# Tuning a nanobody against an archaeal ArnR1-like winged helix-turn-helix protein

The most distinctive residue at this site is an aspartate, sitting on a helix right after a mostly greasy stretch of leucine, cysteine, alanine and methionine. It belongs to our target, an ArnR1-like winged helix-turn-helix domain-containing protein from a Candidatus Bathyarchaeota archaeon. All structures and binding outcomes here are computed predictions, with nothing measured.

Target sequence: MKKFRQSTRGEFIVDLSIRDCSKRRDKLQIIAEILGIARRNALKTQIMYRANLSFTQINDYLNFMLETHLLEKRTENGKDYYRATNNGVRYLQLYCALMDLLSSKDFKSEKLLESLPM

Starting nanobody: EVQLVESGGGLVQTGGSLRLSCTASGSLFSIGRLGWYRQVPGTQYELVAGIRVDGSTTYEDSVKGRFTISRDNAKNTLYLQMNSLKPEDTGMYYCAGYSYVEKQTSWGQGTQVTVSS

This is the structural model for those sequences.
Amino acid sequence: MKKFRQSTRGEFIVDLSIRDCSKRRDKLQIIAEILGIARRNALKTQIMYRANLSFTQINDYLNFMLETHLLEKRTENGKDYYRATNNGVRYLQLYCALMDLLSSKDFKSEKLLESLPM
Amino acid sequence: EVQLVESGGGLVQTGGSLRLSCTASGSLFSIGRLGWYRQVPGTQYELVAGIRVDGSTTYEDSVKGRFTISRDNAKNTLYLQMNSLKPEDTGMYYCAGYSYVEKQTSWGQGTQVTVSS
Repeated sequence: MKKFRQSTRGEFIVDLSIRDCSKRRDKLQIIAEILGIARRNALKTQIMYRANLSFTQINDYLNFMLETHLLEKRTENGKDYYRATNNGVRYLQLYCALMDLLSSKDFKSEKLLESLPM
Repeated sequence: EVQLVESGGGLVQTGGSLRLSCTASGSLFSIGRLGWYRQVPGTQYELVAGIRVDGSTTYEDSVKGRFTISRDNAKNTLYLQMNSLKPEDTGMYYCAGYSYVEKQTSWGQGTQVTVSS
């Protein structure tokens, strides 16, 4: 989807162009990204780097996600590993279902076709 | 990274049937949008069938009533049942999955379907 289509309804704007990583992300998206990275065991530094989060941000998100049982933590050989729980996986399912409803036309999008191997 | 592997392509006579399979690494089928695409010889890629996260489906008009997309989340497998095949269905068929979390599409290497008269 091209960005300029996102403004056709000025009073009710949902910024579906968040696929552009240069824009600020909402909290629900950041939680989903962390869960995606932590579907297998992941170190805090791996999550911070791959989700492009500051030190303050990663600590806030990890604390919240542990408290709400979206993540679990294991300490092995002095290192803390994070992994998505069953609730974390359910969050991913719900998040993706919501985004899919908002983007129902994307099966034929030009971005999808451009990613095909040539 | 999700990796997709197609199988089930081959040579079949007009009116025949084939069932394509696409198996994903990991368990991303339940969190991603999935589809079958084909490259018609000498032309661009087109959607054949898609299945959304909630299980709802979309079909290209020329395959409606002949093809059925389905998925088995327990086996991480997407299927395309192709019945009443025609020579115009000939092409390279690709499985693709879109992840709203990773903002990425994953494509298989494709499986050839050839329908002879």

Numbering is sequential along each chain, with no antibody scheme applied. Mutations are always in the binder.

The aspartate is target D100, and it forms a salt bridge with binder R33. Binder I31, V53 and Y100 cover the same helix, while framework residues Y37, Y45, L47 and W107 meet the target's tail, from F107 to P117. Each variant is built on the running best, initially this starting design.

## R33→D + R52→Y + V53→L

The predicted verdict on R33→D + R52→Y + V53→L is a large loss. Originally, R33 pairs with target D100, R52 leans on target F107, and V53 covers target C96, A97 and D100. The variant has no reliable placement, so its contacts are unknown. An aspartate facing another aspartate is a plausible culprit, though three simultaneous mutations leave that unproven. The starting design stays.

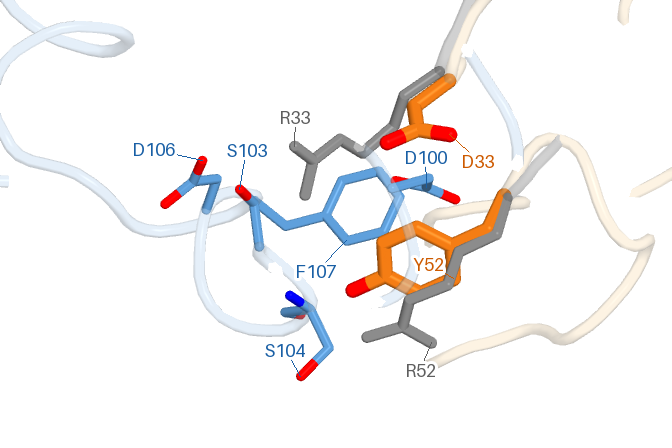
R52→Y and R33→D laid onto the earlier pose near target D100, S103 and F107, with old side chains gray, new ones orange and target residues blue. In every panel, a dashed line is a polar contact in that particular model; some don't hold up in repeat predictions, and the text doesn't count them.

## Y100→F + S106→Y

Benchmarked against the running best, Y100→F + S106→Y ranks higher for predicted binding. In CDR3, F100 keeps the ring against target C96, M99 and D100, giving up the tyrosine's hydrogen bond to D100 and its contact with target S103. Position 106 makes no lasting contact either way. Binder T58 picks up target F107, while binder V101 loses target A32. Phenylalanine seems suited to this greasy patch, but neither mutation can claim the gain alone. Both carry forward.

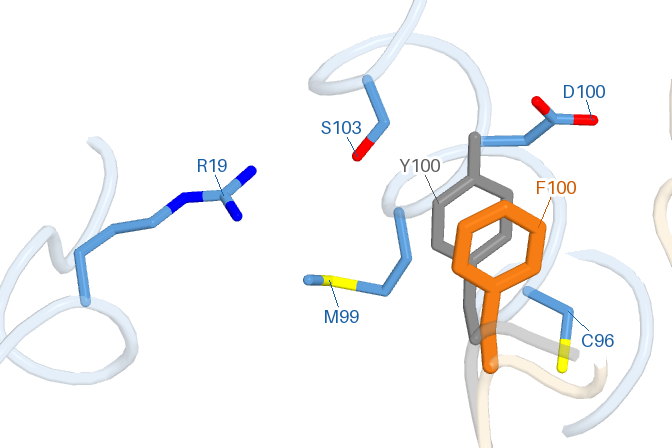
Y100→F beside target C96, M99, D100 and S103.

## K103→H

With K103→H, predicted affinity shows no real departure from the running best. This CDR3 lysine only grazes target Q29, and histidine makes no consistent contact, so there is probably little to lose here. K103 stays.

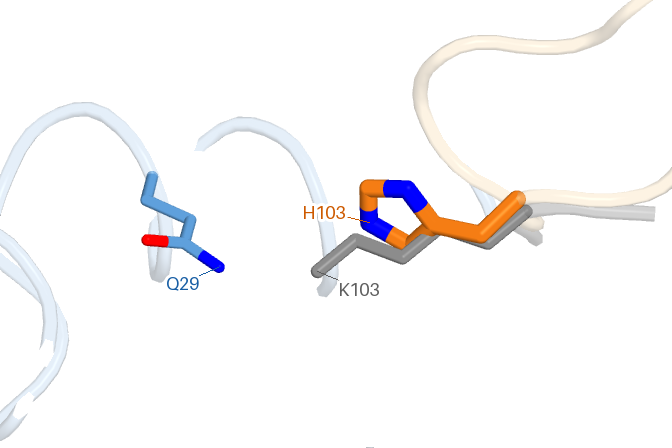
K103→H near target Q29.

## G50→F + F100→Q

G50→F + F100→Q gives a severely impaired binder in the prediction. G50 in CDR2 just brushes target F107, so a ring there may crowd the interface. Glutamine at 100 trades the aromatic surface covering target C96 and M99 for a polar amide. Either could explain why the model finds no convincing complex, and both are dropped.

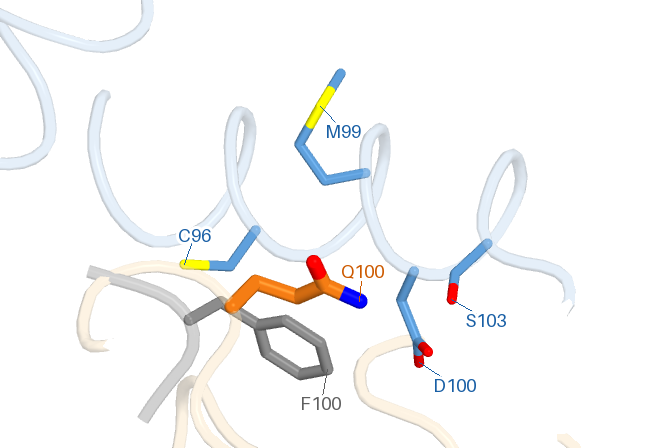
F100→Q with target C96, M99, D100 and S103.

## V53→S + K103→P

V53→S + K103→P is predicted to destabilize the complex heavily. V53 lies against target C96, A97 and D100, and serine offers much less nonpolar surface. K103 hardly contacts the target, but proline could distort CDR3. With no trustworthy pose to inspect, I can't separate these possibilities. Neither is kept.

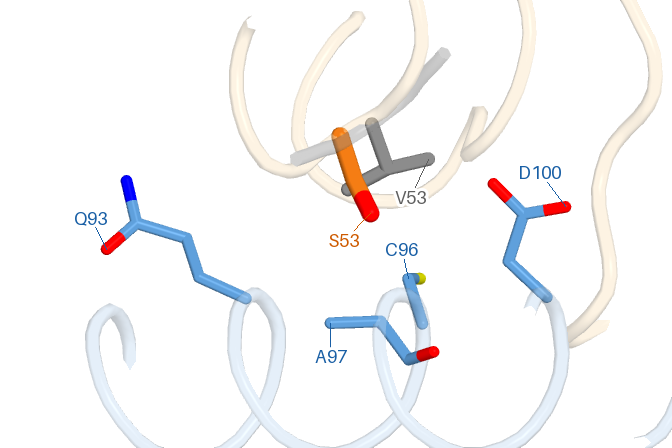
V53→S facing target Q93, C96, A97 and D100.

## S30→Q + T58→V

The S30→Q + T58→V variant's predicted affinity is maintained. S30 in CDR1 skims target R39 and Q93, and the longer glutamine hydrogen bonds to R39. V58 rests on target F107 just as threonine does. Meanwhile, binder R33 loses a hydrogen bond to the target D100 backbone. The new bond brings no net benefit, so the running best stands.

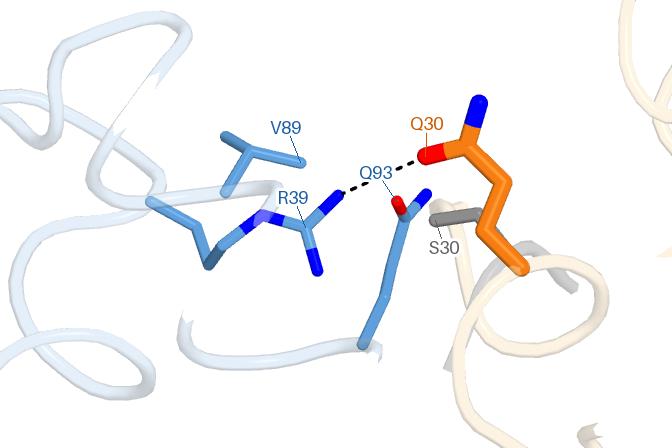
S30→Q near target R39, V89 and Q93.

## G35→K + Y59→V + K103→L

For G35→K + Y59→V + K103→L, the computed verdict is a large loss, with no dependable binding geometry. Beforehand, G35 and Y59 have no regular target contact and K103 only grazes target Q29, so lost contacts don't explain it. Perhaps a long, charged side chain cannot fit where glycine sits, close to binder R33 and Y37. All three are discarded.

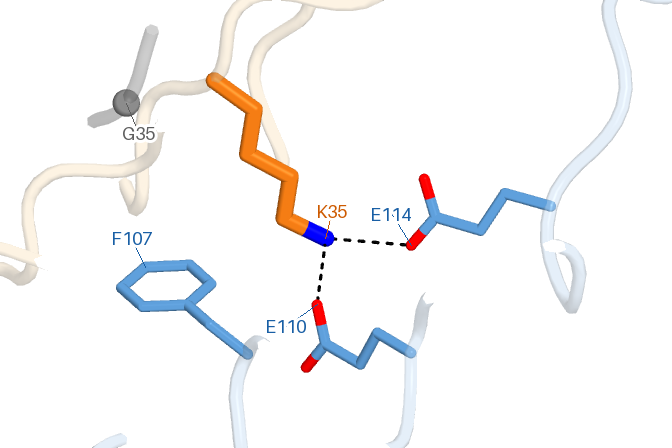
G35→K with target F107, E110 and E114.

## F29→I

Set against the running best, F29→I ranks higher for predicted binding. Neither side chain at this CDR1 position makes steady contact with the target, so contacts don't explain the gain. Isoleucine might help shape the loop that presents binder S27 and I31. The mutation carries forward.

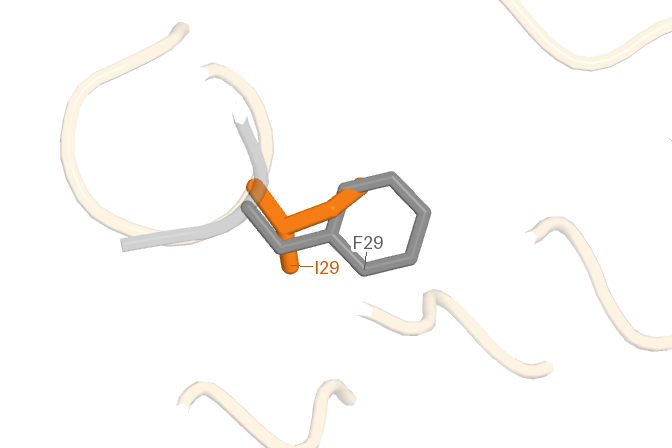
F29→I, with no target residue close enough to draw.

## I31→L + D54→L + S99→D

I31→L + D54→L + S99→D improves on the running best in predicted affinity. L31 covers the same target residues as isoleucine: L92, Q93 and C96. In CDR2, D54 only brushes target L101, whereas L54 settles against target A97. Position 99 stays out of contact. Binder W107 gains a hydrogen bond to the target S115 backbone, and binder R33 loses some packing against target D100 while keeping the salt bridge.

Replacing a negative charge near D100 with a nonpolar group makes chemical sense, but its contribution isn't isolated. All three carry forward.

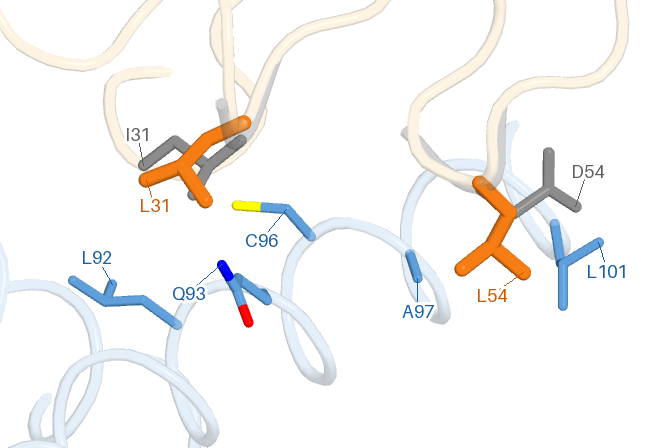
I31→L and D54→L along target L92, Q93, C96, A97 and L101.

## I51→G + Y98→F

The prediction for I51→G + Y98→F is a badly impaired binder. Position 51 skims target F107 before and after, while F98 loses the tyrosine's contact with target K105. CDR1 changes too: I29 gains target Q93, but S27 loses its hydrogen bond to target R39, and L31 leaves target Q93 and C96. Glycine may loosen the fold beneath the loops, or the tyrosine hydroxyl may matter. Both mutations are dropped.

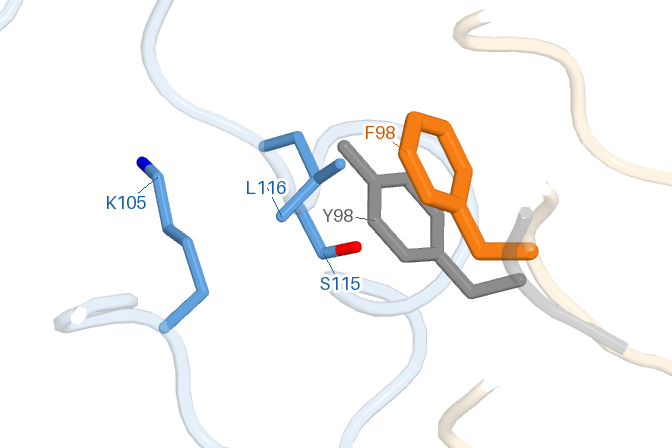
Y98→F near target K105, S115 and L116.

## V53→W

V53→W destabilizes the modelled complex. Tryptophan keeps valine's contacts with target C96, A97 and D100 and extends to target Q93, which binder L31 loses. The backbone hydrogen bond to D100 moves from binder position 53 to L54, which now also presses against D100. The large ring appears to displace its neighbours, so wider coverage need not mean a better fit. V53 stays.

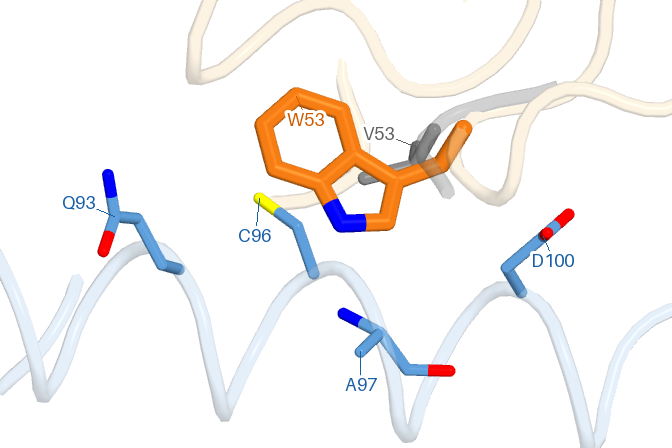
V53→W against target Q93, C96, A97 and D100.

## S27→D + I51→E

Predicted affinity holds about level with S27→D + I51→E. The hydrogen bond from S27 to target R39 becomes a salt bridge with some added packing, and position 51 still only skims target F107. An ion pair to a loop arginine may gain little over solvation, or E51 may cancel a benefit. Evidently position 51 need not be hydrophobic in this combination. Neither mutation is adopted.

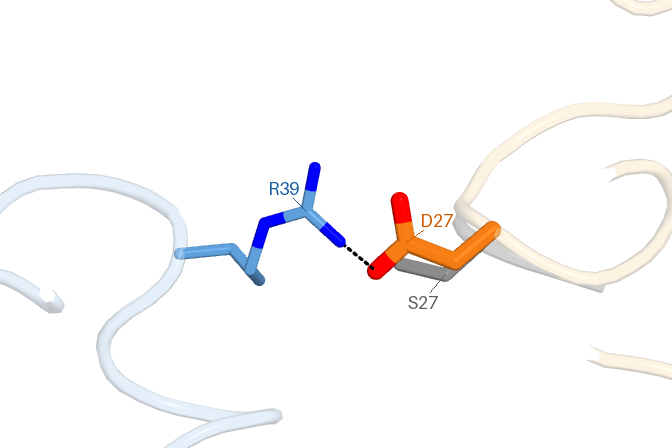
S27→D beside target R39.

## G26→V + F100→L

G26→V + F100→L comes back as a large predicted loss. Leucine keeps target C96 and D100 but misses M99, which the ring reaches. V26 newly touches target R39 and R40, and the surrounding contacts rearrange. Binder E1, I29 and S30 gain contacts, while S27 loses its bond to target R39 and L31 leaves target Q93 and C96. Either poorer coverage of the helix or a shifted CDR1 could be responsible. The running best is unchanged.

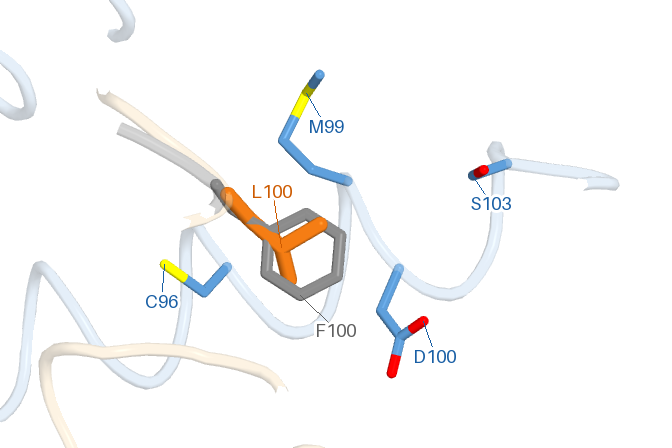
F100→L with target C96, M99, D100 and S103.

## L31→Q + L34→Y + F100→I

Compared with the running best, L31→Q + L34→Y + F100→I ranks far lower for predicted binding. Q31 holds only target C96, giving up L92 and Q93. I100 touches the same residues as phenylalanine, and position 34 still just grazes target F107. Binder L28, R33 and K103 gain contacts, but S27 and W107 each lose a hydrogen bond and V101 leaves target A32. A polar group at 31 looks ill suited to target L92, though the other mutations may contribute. None is kept.

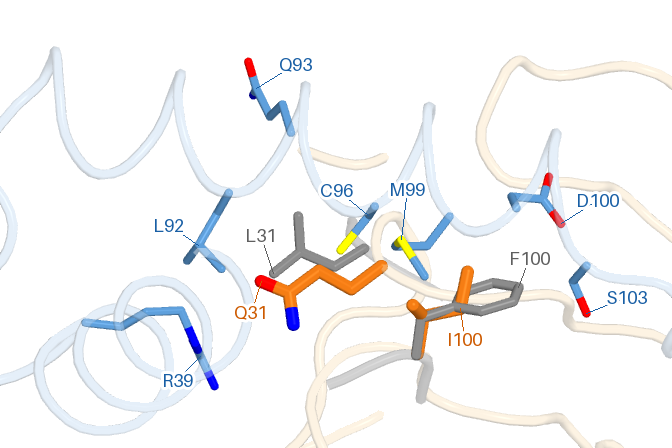
F100→I and L31→Q along target L92, Q93, C96, M99 and D100.

## S56→T

S56→T leaves predicted affinity in line with the running best. Neither residue at this CDR2 position engages the target steadily. Farther away, binder T105 gains target S115, while binder W107 loses target L112 and one hydrogen bond to S115. Those shifts seem to matter little overall, and S56 stays.

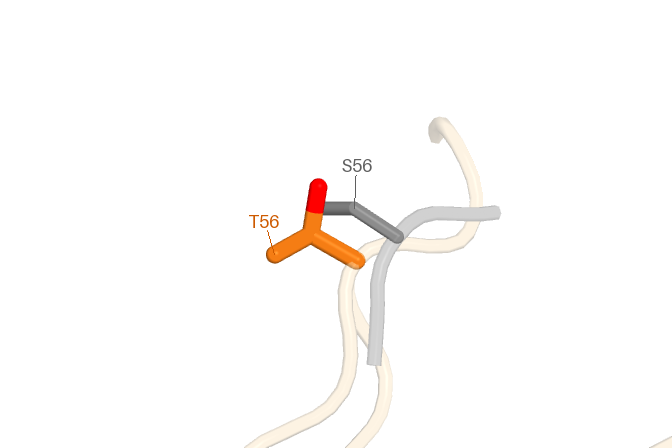
S56→T, with no target residue near enough to show.

## G26→S + R33→I + Y98→D

G26→S + R33→I + Y98→D is modelled as a much poorer binder. Here R33 salt bridges to target D100, hydrogen bonds to the target backbone at D100 and K105, and lies against target F107. Isoleucine merely brushes all three, and position 26 remains out of contact.

D98 adds a salt bridge to target K105, and binder R52, T58 and T105 gain contacts, but these don't compensate. Losing the arginine's network is the likeliest cause, although it isn't tested alone. All three are dropped.

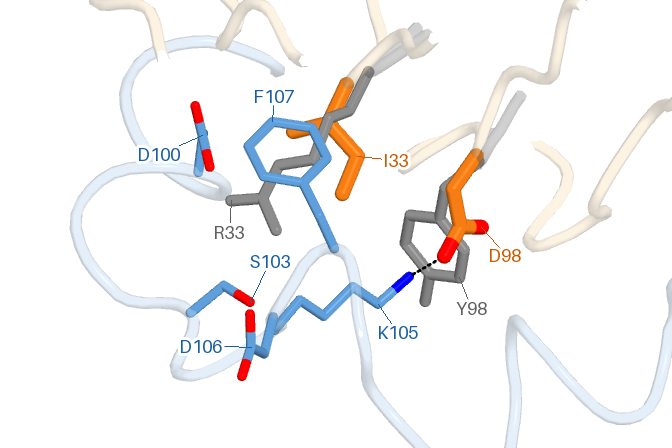
R33→I and Y98→D near target D100, K105 and F107.

## F100→Y

F100→Y leaves the predicted stability of the complex essentially unchanged. Tyrosine covers target C96, M99 and D100 and restores its hydrogen bond to D100, while binder R33 loses its bond to that residue's backbone. Either ring seems to serve in this background, which cautions against crediting the earlier gain to hydroxyl removal alone. F100 stays.

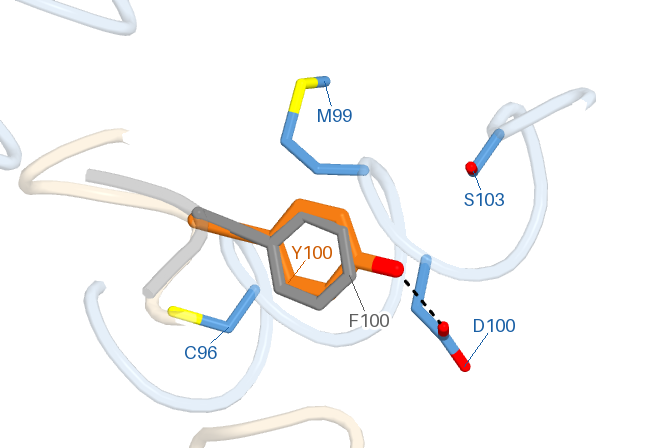
F100→Y beside target C96, M99, D100 and S103.

## R33→D + R52→I + F100→R

Predicted affinity falls sharply with R33→D + R52→I + F100→R, and the model cannot place the binder reliably. In the running best, both R33 and R52 salt bridge to target D100 and touch target F107. The variant removes both arginines, adds a like charge, and puts a charged group where a ring covers target C96 and M99. R100 might in principle pair with D100, but there is no sign of a rescue. The variant is discarded.

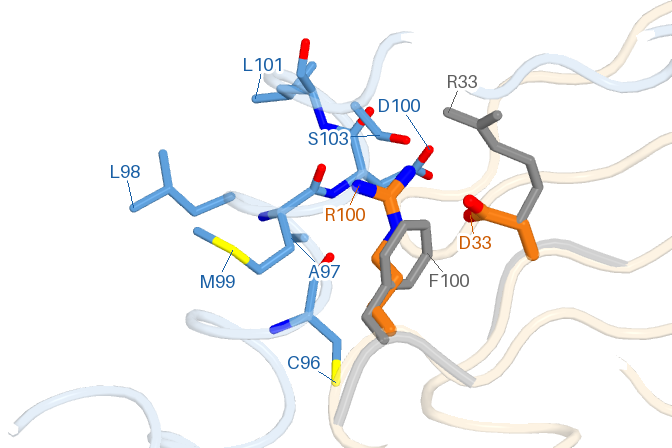
F100→R and R33→D laid onto the earlier pose near target C96, M99 and D100.

## The best design and what this target wants

The overall best carries F29→I + I31→L + D54→L + S99→D + Y100→F + S106→Y. It ranks far above the start for predicted binding, with moderate confidence in the modelled interface.

Final nanobody: EVQLVESGGGLVQTGGSLRLSCTASGSLISLGRLGWYRQVPGTQYELVAGIRVLGSTTYEDSVKGRFTISRDNAKNTLYLQMNSLKPEDTGMYYCAGYDFVEKQTYWGQGTQVTVSS

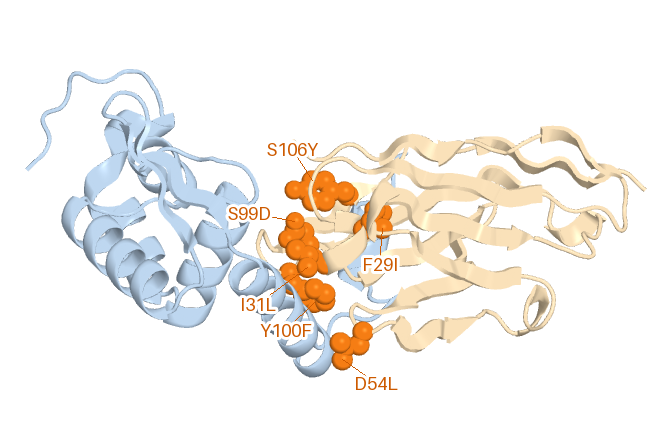
The whole final complex, with the target pale blue, the binder pale orange and side chains that differ from the start as orange spheres.

The predictions favor positive charge around target D100, supplied by binder R33 and R52, both of which also lie against target F107. Every variant that replaces R33 fares far worse, though always alongside other mutations.

Along the target helix from L92 to D100, they favor well-fitted nonpolar side chains: leucine or isoleucine at binder position 31, compact valine at 53, probably leucine at 54, and an aromatic ring at 100. Isoleucine beats phenylalanine at 29 without touching the target. Binder Y98 meets target K105, and Y37, Y45, L47 and W107 hold the target's tail, although those framework positions are never varied.

The predictions argue against tryptophan at binder position 53. Less directly, they disfavor an acid at 33, polar replacements at 31 and 53, nonaromatic residues at 100, and bulk at glycines 35 and 50. New polar contacts to target R39 bring no net predicted gain in the variants tried, so the features to preserve first are the arginines at target D100 and the nonpolar cover beside it.